# Substitutions in a minibinder against a Bacillales DNA-entry nuclease

The site on this DNA-entry nuclease from Bacillales poses a problem of mixed chemistry. Tyrosine rings and aliphatic side chains lie among charged groups, on helices bordered by loops. A binder has to cover the nonpolar surface while leaving the polar groups with partners or with access to water.

Target sequence: MEVQYDMQGRMKYHPDYHPNHKKPYTTKELAYICKYYGFGKVKGIALSLGRTETTIRQLVNALRKNGTFEKYKAMRDE

Starting design, a 72-residue minibinder: MSEEILSLLDKYSLAEVAAGLRRMLRERRGSMSEKERRAIRFMIDALEFAAERGRSKKALRAAFEELLKEAQ

In silico complex, binder last:
Amino acid sequence: MEVQYDMQGRMKYHPDYHPNHKKPYTTKELAYICKYYGFGKVKGIALSLGRTETTIRQLVNALRKNGTFEKYKAMRDE
Amino acid sequence: MSEEILSLLDKYSLAEVAAGLRRMLRERRGSMSEKERRAIRFMIDALEFAAERGRSKKALRAAFEELLKEAQ
């Protein structure tokens, strides 16, 4: 299967890169996403977790709207 | 540091790479920037996720390349 990209340059779902696509997020993953999202490299986060960049961005938007983003960001701070 | 880390991933098992990154963080902490330390910690956590779920080295290498761009 060839890698395909959408109009924004984000990798579309590919089973070799996104094996965790649509699986529930663990608390550890949520903390990881929120801590690193502030650095700005969503492509690295998505590839590290086996999820699409689009779904990571959608998740962060939801966490910001429900007010839990800062909670998860603080969990893994060192 | 980037080529050193990617070389470890190319040569060693995921467990060995994680151990090497933890040693690097412990022994070189004073000579690393905050960005570098965060990138290394992120890579250690990514290896832990990969061990739990059976990620390919190809996909993980791509992730490490993106993460290391942040530290430079």

Every structure here is a prediction, and every statement about binding is drawn from those predictions without measurement. The binder meets the target through its third and fourth helices and the loop between them. Each mutant is built on the working design, the highest-ranked sequence at that point, and compared with it. All substitutions are in the binder.

## 1. K58R

K58R leaves computed binding essentially unchanged. The original lysine, on helix 4, rests against target Y17. Arginine keeps that contact, adds a hydrogen bond to the same tyrosine and forms a salt bridge with target D16. These additions may be worth little because exposed polar groups must give up water to pair with each other. K58 is retained.

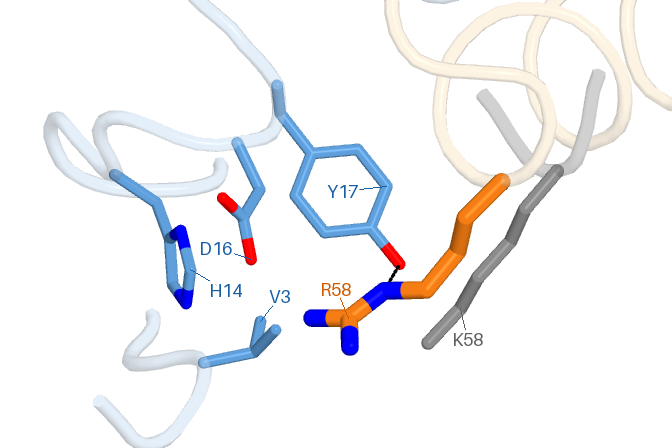
K58R beside target D16 and Y17, with the old side chain in gray, the new one in orange and target residues in blue. Dashes in these pictures mark polar contacts in a single prediction; only those that persist from model to model count as bonds in the text.

## 2. F49Y

F49Y is disfavored by the calculation. The phenylalanine on helix 3 lies against target K28, E29, Y32 and L49, whereas the tyrosine mutant cannot be placed reliably on the target. Tyrosine differs only by a hydroxyl, so a plausible inference is that this spot has little room for a longer ring with a polar tip. The substitution is dropped.

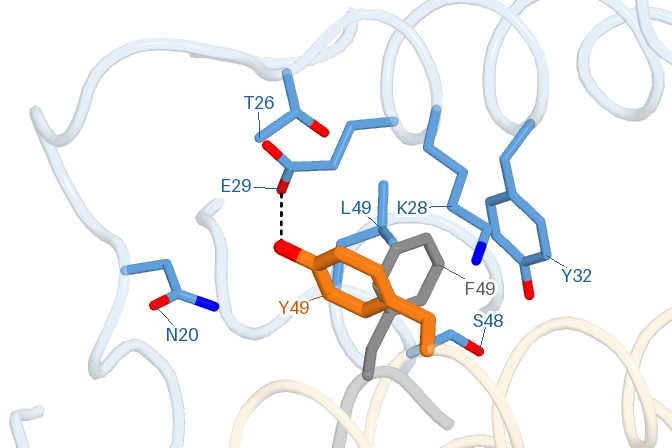
F49Y with target K28, E29, Y32 and L49.

## 3. F42E/F49Y/A62P

With F42E/F49Y/A62P, computed binding goes down sharply, and no dependable complex is predicted. F42, on helix 3, had covered target Y32 and Y36 and made a backbone hydrogen bond to Y32; glutamate replaces its ring with a charge. A62 had only grazed target L47, but proline there could distort helix 4. F49Y is already unfavorable alone, and the shares of the other two cannot be separated. None is kept.

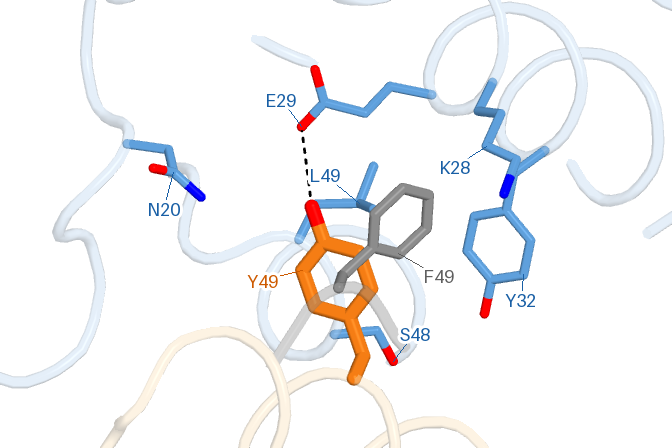
The F49Y substitution of this mutant, with target K28, E29, Y32 and L49.

## 4. F49L/A59P/A62L

The calculation is indifferent to F49L/A59P/A62L. Leucine at 49 still reaches target K28 and Y32 but loses E29 and L49. On helix 4, proline at 59 loosens the contact with target Y17, while leucine at 62 now leans on that ring. Elsewhere, binder D45 gains a salt bridge with target K35, and binder F42 loses its hydrogen bond to target Y32. Gains and losses may cancel, although the result suggests that position 49 need not be aromatic. The working design stays as it is.

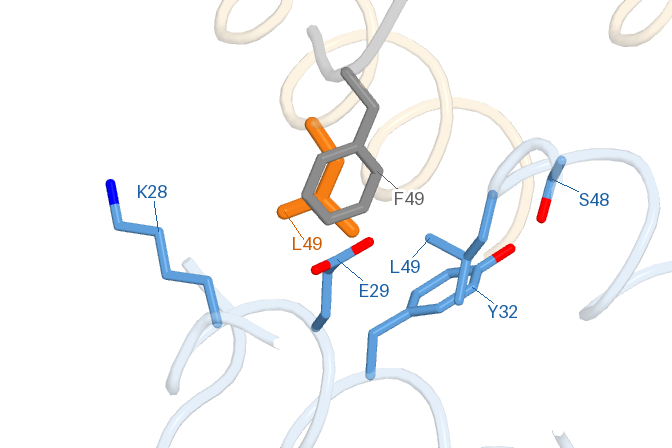
The F49L substitution of this mutant, with target K28, E29, Y32 and L49.

## 5. R55Q

Computed binding goes up with R55Q. The arginine, in the loop between helices 3 and 4, had touched target P19 and G50 and donated hydrogen bonds to the backbone of L47 and S48. Glutamine keeps P19 and bonds to the backbone of target Y17 and L47, linking a target loop to a target helix. A shorter, neutral amide may suit these backbone groups because it satisfies them without confining a charge. The gain comes despite lost contacts elsewhere, including that of binder L67 with target Y36. R55Q enters the working design.

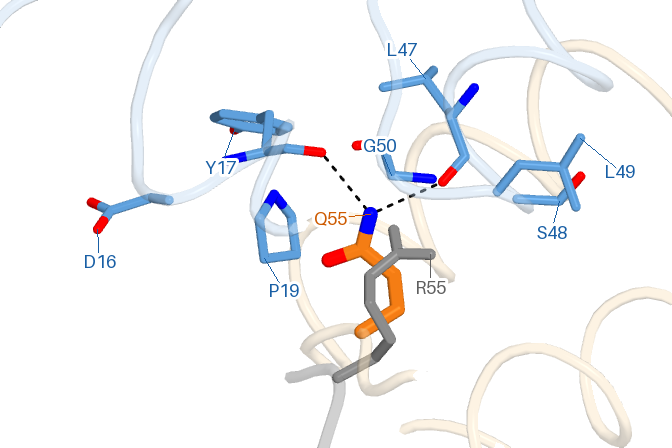
R55Q with target Y17, P19, L47, S48 and G50.

## 6. A59P

On its own, A59P lowers computed binding. Proline touches target Y17 as alanine did, but binder Q55 loses both its hydrogen bond to the Y17 backbone and its contact with target P19. Binder A46 also leaves target S48, and new backbone hydrogen bonds from binder R41 and F42 to target Y36 do not make up the difference. Proline near the start of helix 4 may shift the adjoining loop. Mutant 4 tolerated it, but had arginine at 55 and two other substitutions. A59 is retained.

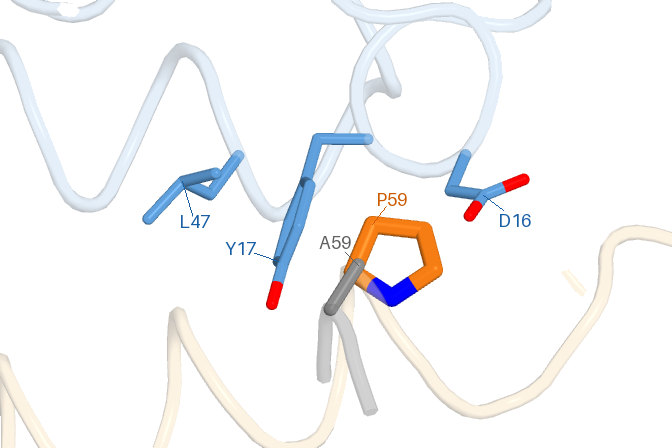
A59P with target D16, Y17 and L47.

## 7. F49A

F49A is favored by the calculation. Alanine keeps only the contact with target Y32, giving up K28, E29 and L49. Its neighbors on helix 3 gain: D45 forms a salt bridge with target K35 and meets Y36, and R53 makes a backbone hydrogen bond to target N20. Binder A46 loses its contact with target S48.

Removing the ring probably lets the helix settle in a way that serves those neighbors. This reading fits the poor showing of the larger tyrosine, and the appearance of the same D45 salt bridge in the leucine-bearing mutant 4. The working design now carries F49A/R55Q.

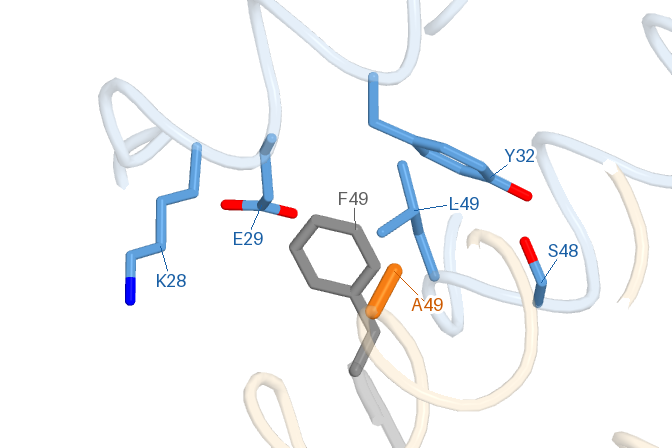
F49A with target K28, E29, Y32 and L49.

## 8. A46W/A49W/Q55F

A46W/A49W/Q55F is strongly disfavored, and the prediction yields no trustworthy arrangement of the two chains. A46 had been in light contact with target Y32 and S48, and A49 had rested on Y32. Two tryptophans on this face of helix 3 would probably crowd the target. Phenylalanine at 55 also cannot supply the side-chain hydrogen bonds that glutamine made to the target backbone. Any of the three could be responsible, and all are discarded.

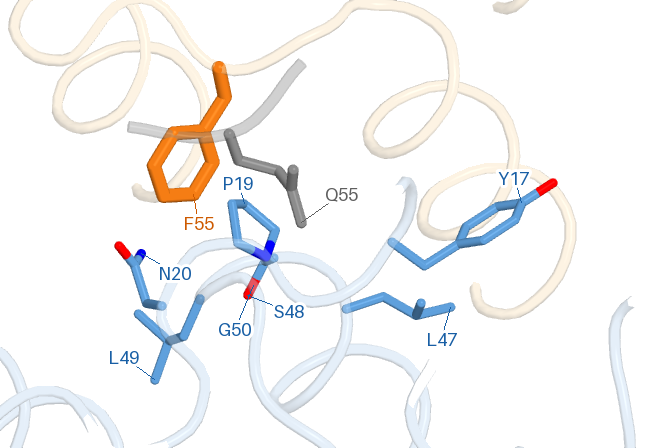
The Q55F substitution of this mutant, with target Y17, P19, L47 and S48.

## 9. R41K/R53N/Q55G

A large fall in computed binding follows R41K/R53N/Q55G. On helix 3, R41 had made a backbone hydrogen bond to target Y36, which lysine merely brushes. R53 had formed a salt bridge with target E29 and hydrogen bonds involving N20 and P24; the shorter, uncharged asparagine only skims N20 and K23. Glycine at 55 forfeits the bonds to the backbone of target Y17 and L47.

Binder S56 gains a hydrogen bond to the backbone of target D16, evidently too little to compensate. The combined loss of polar anchors is a likely cause, though none is tested singly here. The mutant is set aside.

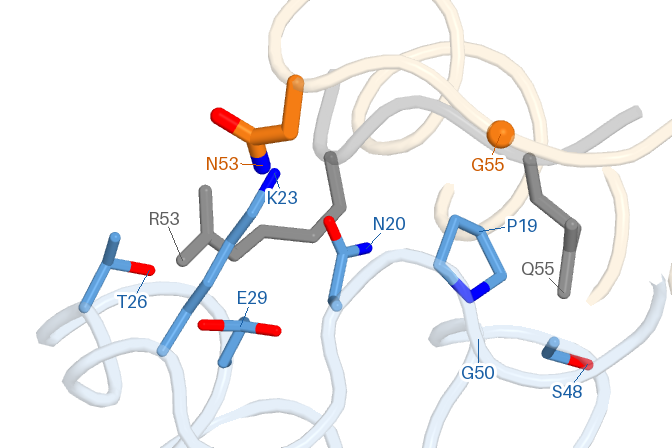
R53N and Q55G with target P19, N20, K23 and E29.

## 10. R38Y/K58V/E70N

For R38Y/K58V/E70N, computed binding goes down steeply. Tyrosine at 38, on helix 3, keeps the contact with target F39 and adds Y36, and valine at 58 sits more firmly against target Y17 than lysine did. Asparagine at 70, on helix 4, nearly loses target K41, and binder R53 loses its backbone hydrogen bond to target N20. Removing an acid beside a target lysine could be costly, but three charges disappear together and the contacts do not identify a cause. Nothing is carried forward.

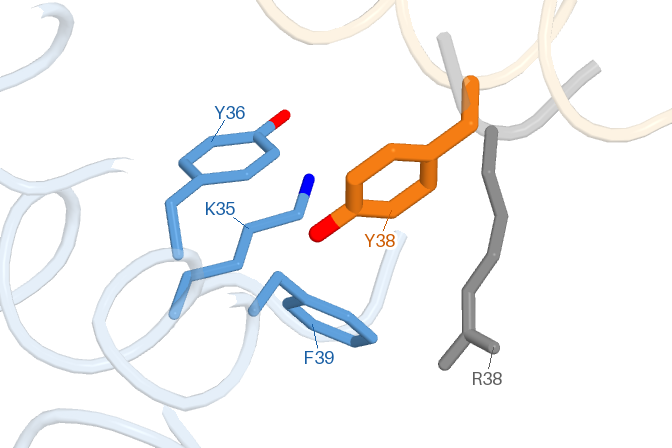
The R38Y substitution of this mutant, with target K35, Y36 and F39.

## 11. R38M

The calculation strongly disfavors R38M. Methionine lies against target F39 just as arginine did, so the local contacts do not explain the drop. Farther along helix 3, A49 loses target Y32 and R53 loses its backbone hydrogen bond to target N20. Arginine may help to seat the helix, perhaps through an attraction between its charge and the F39 ring that neither methionine nor tyrosine offers. R38 stays.

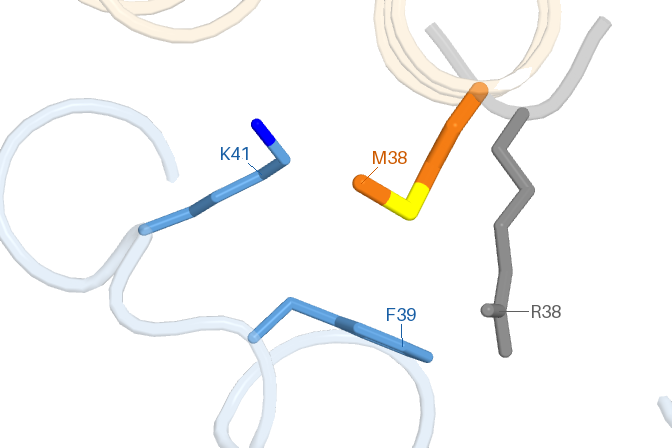
R38M with target F39 and K41.

## 12. A62E

A62E brings computed binding down by a wide margin. Alanine on helix 4 had only slight contact with target Y17 and L47, whereas glutamate lies against Y17 and hydrogen-bonds to it. Across the interface, however, binder D45 loses a salt bridge with target R76, A49 leaves target Y32, and R53 loses its backbone bond to target N20. Since leucine at 62 was tolerated in mutant 4, charge beside this largely nonpolar patch is a likelier problem than size, although the backgrounds differ. Alanine is kept.

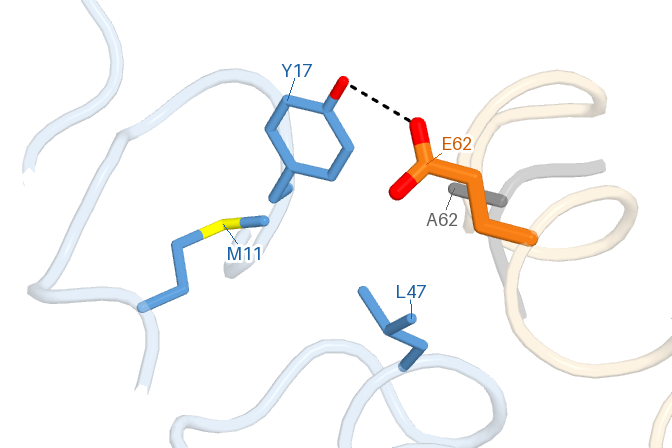
A62E with target M11, Y17 and L47.

## 13. R38Y/A46V/E70L

R38Y/A46V/E70L is heavily disfavored, with no reliable binding geometry to inspect. It removes the arginine beside target F39 and the glutamate beside target K41. It also puts valine, a poorer helix former than alanine, close to target Y32 and S48. The result agrees with the other replacements of R38 but does not isolate any one substitution. The working design is unchanged.

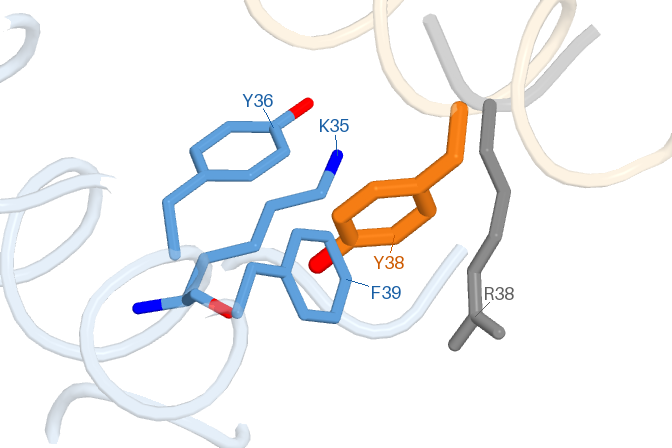
The R38Y substitution, with the mutant laid onto the earlier design's pose beside target K35, Y36 and F39.

## 14. S56P

Computed binding goes down with S56P. Serine and proline at this loop position both make only glancing contact with target D16, and the contacts offer no explanation. Proline restricts the backbone and removes an amide hydrogen, which might strain the turn into helix 4. S56 is retained.

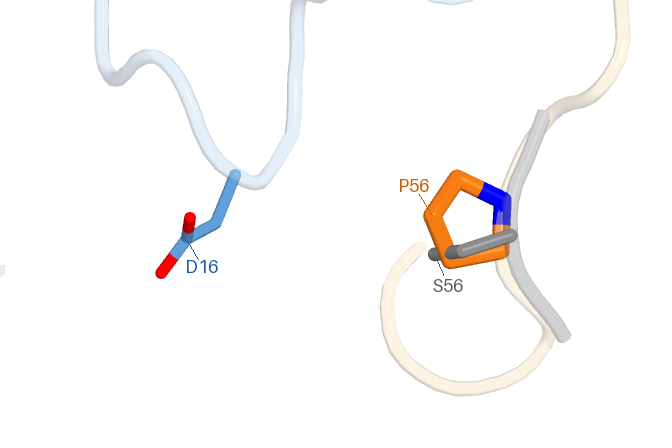
S56P with target D16.

## 15. A59P

Made now on the F49A/R55Q background, A59P is strongly disfavored by the calculation. Alanine had rested against target Y17, but the proline mutant has no dependable position on the target. The penalty exceeds that in mutant 6, while mutant 4 showed no net cost, so the effect of this proline appears to depend on the surrounding sequence. It is again left out.

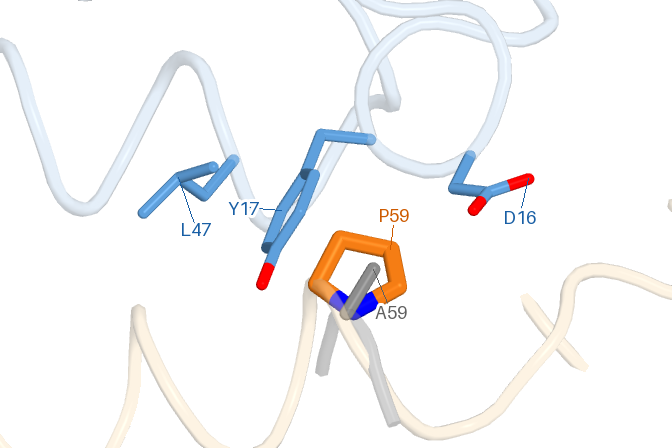
A59P with target D16, Y17 and L47.

## 16. L60K

L60K produces a large drop in computed binding. Leucine on helix 4 had lain against target S48, while lysine makes no lasting contact with the target. Binder Q55 exchanges its bond to the backbone of target Y17 for one to S48, and binder R53 loses its backbone bond to target N20 and its close fit against E29. The leucine probably supports this end of the interface, and a charged side chain that prefers water may be unable to do so. L60 stays.

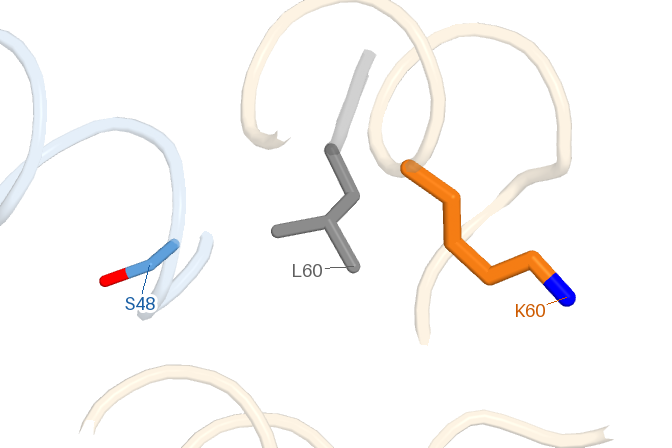
L60K with target S48.

## 17. A63L/E66N/L67I

The calculation favors A63L/E66N/L67I, all on helix 4. Alanine at 63 had touched target L47 and S48; leucine instead covers G44, where the absence of a side chain leaves room for a larger partner. E66 had contacted target K43, and L67 had contacted K41 and G44, but neither replacement stays in touch with the target. Binder A50 gains target S48, while binder R53 loses its bond to the backbone of target P24.

A better fit over G44 is a plausible source of the gain, but relief of crowding at 66 or 67 could also contribute. All three join the working design.

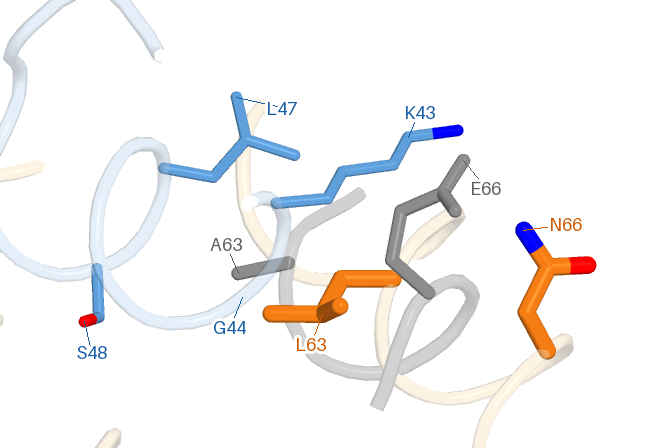
A63L and E66N with target K43, G44, L47 and S48.

## 18. A46F/A49S/A50Q

With A46F/A49S/A50Q, computed binding goes down sharply and the complex is no longer predicted with confidence. The three alanines on helix 3 had faced target Y32 and S48. Phenylalanine and glutamine add bulk where the chains approach closely, and serine puts a hydroxyl in place of a nonpolar contact with Y32. Crowding and unsatisfied polarity are both possible, and the mutant does not distinguish them. The alanines are kept.

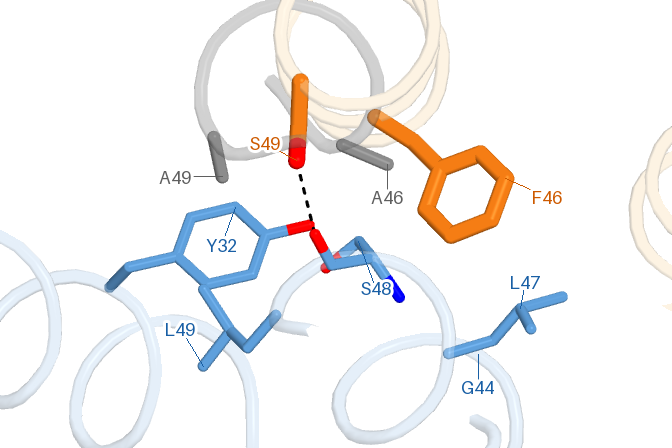
A46F and A49S with target Y32, G44, L47, S48 and L49.

## Final design

The highest-ranked design is mutant 17, which carries F49A/R55Q/A63L/E66N/L67I. Its computed binding is far above that of the starting design, and its interface is predicted with confidence.

Final sequence: MSEEILSLLDKYSLAEVAAGLRRMLRERRGSMSEKERRAIRFMIDALEAAAERGQSKKALRALFENILKEAQ

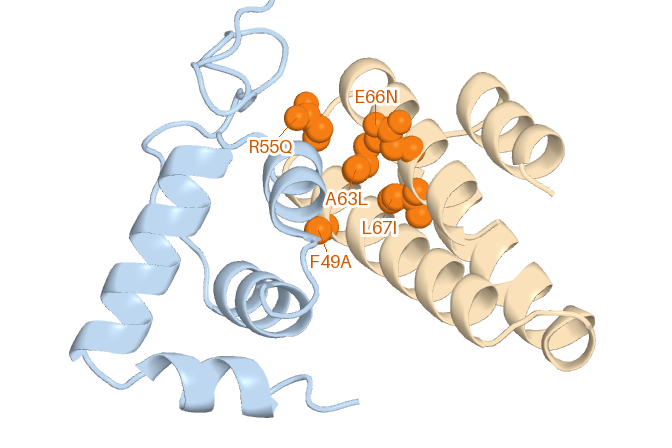
The final complex, with the target in pale blue, the binder in pale orange and the side chains that differ from the start as orange spheres.

## What the predictions favor at this site

The predictions favor a nonpolar center with side chains sized to the target's surface. Binder F42 covers target Y32, Y36, K41 and G44, while L60 meets S48 and L63 meets G44. Alanine suits position 49 against target Y32, and alanines remain at 46, 50 and 59. Among these positions, single substitutions support the choices at 49, 59 and 60; the others are changed only in combination.

Polar anchors surround this center. Binder D45 pairs with target K35 and R76 and hydrogen-bonds to Y36, binder E52 pairs with target K28, and binder R53 pairs with target E29 and makes a backbone bond to N20. At loop position 55, a neutral amide bonded to the backbone of target Y17 and L47 is preferred to arginine. Arginine is favored at 38, although it is not among the main contacts of the final model.

The calculations argue against bulky rings at 49, lysine at 60, glutamate at 62, and proline at 56 or, in most backgrounds tried, 59. They also give no reason to pursue an added contact for its own sake. The new bonds from R58 and E62 bring no predicted gain, whereas trimming F49 to alanine does, apparently by improving the fit of its neighbors.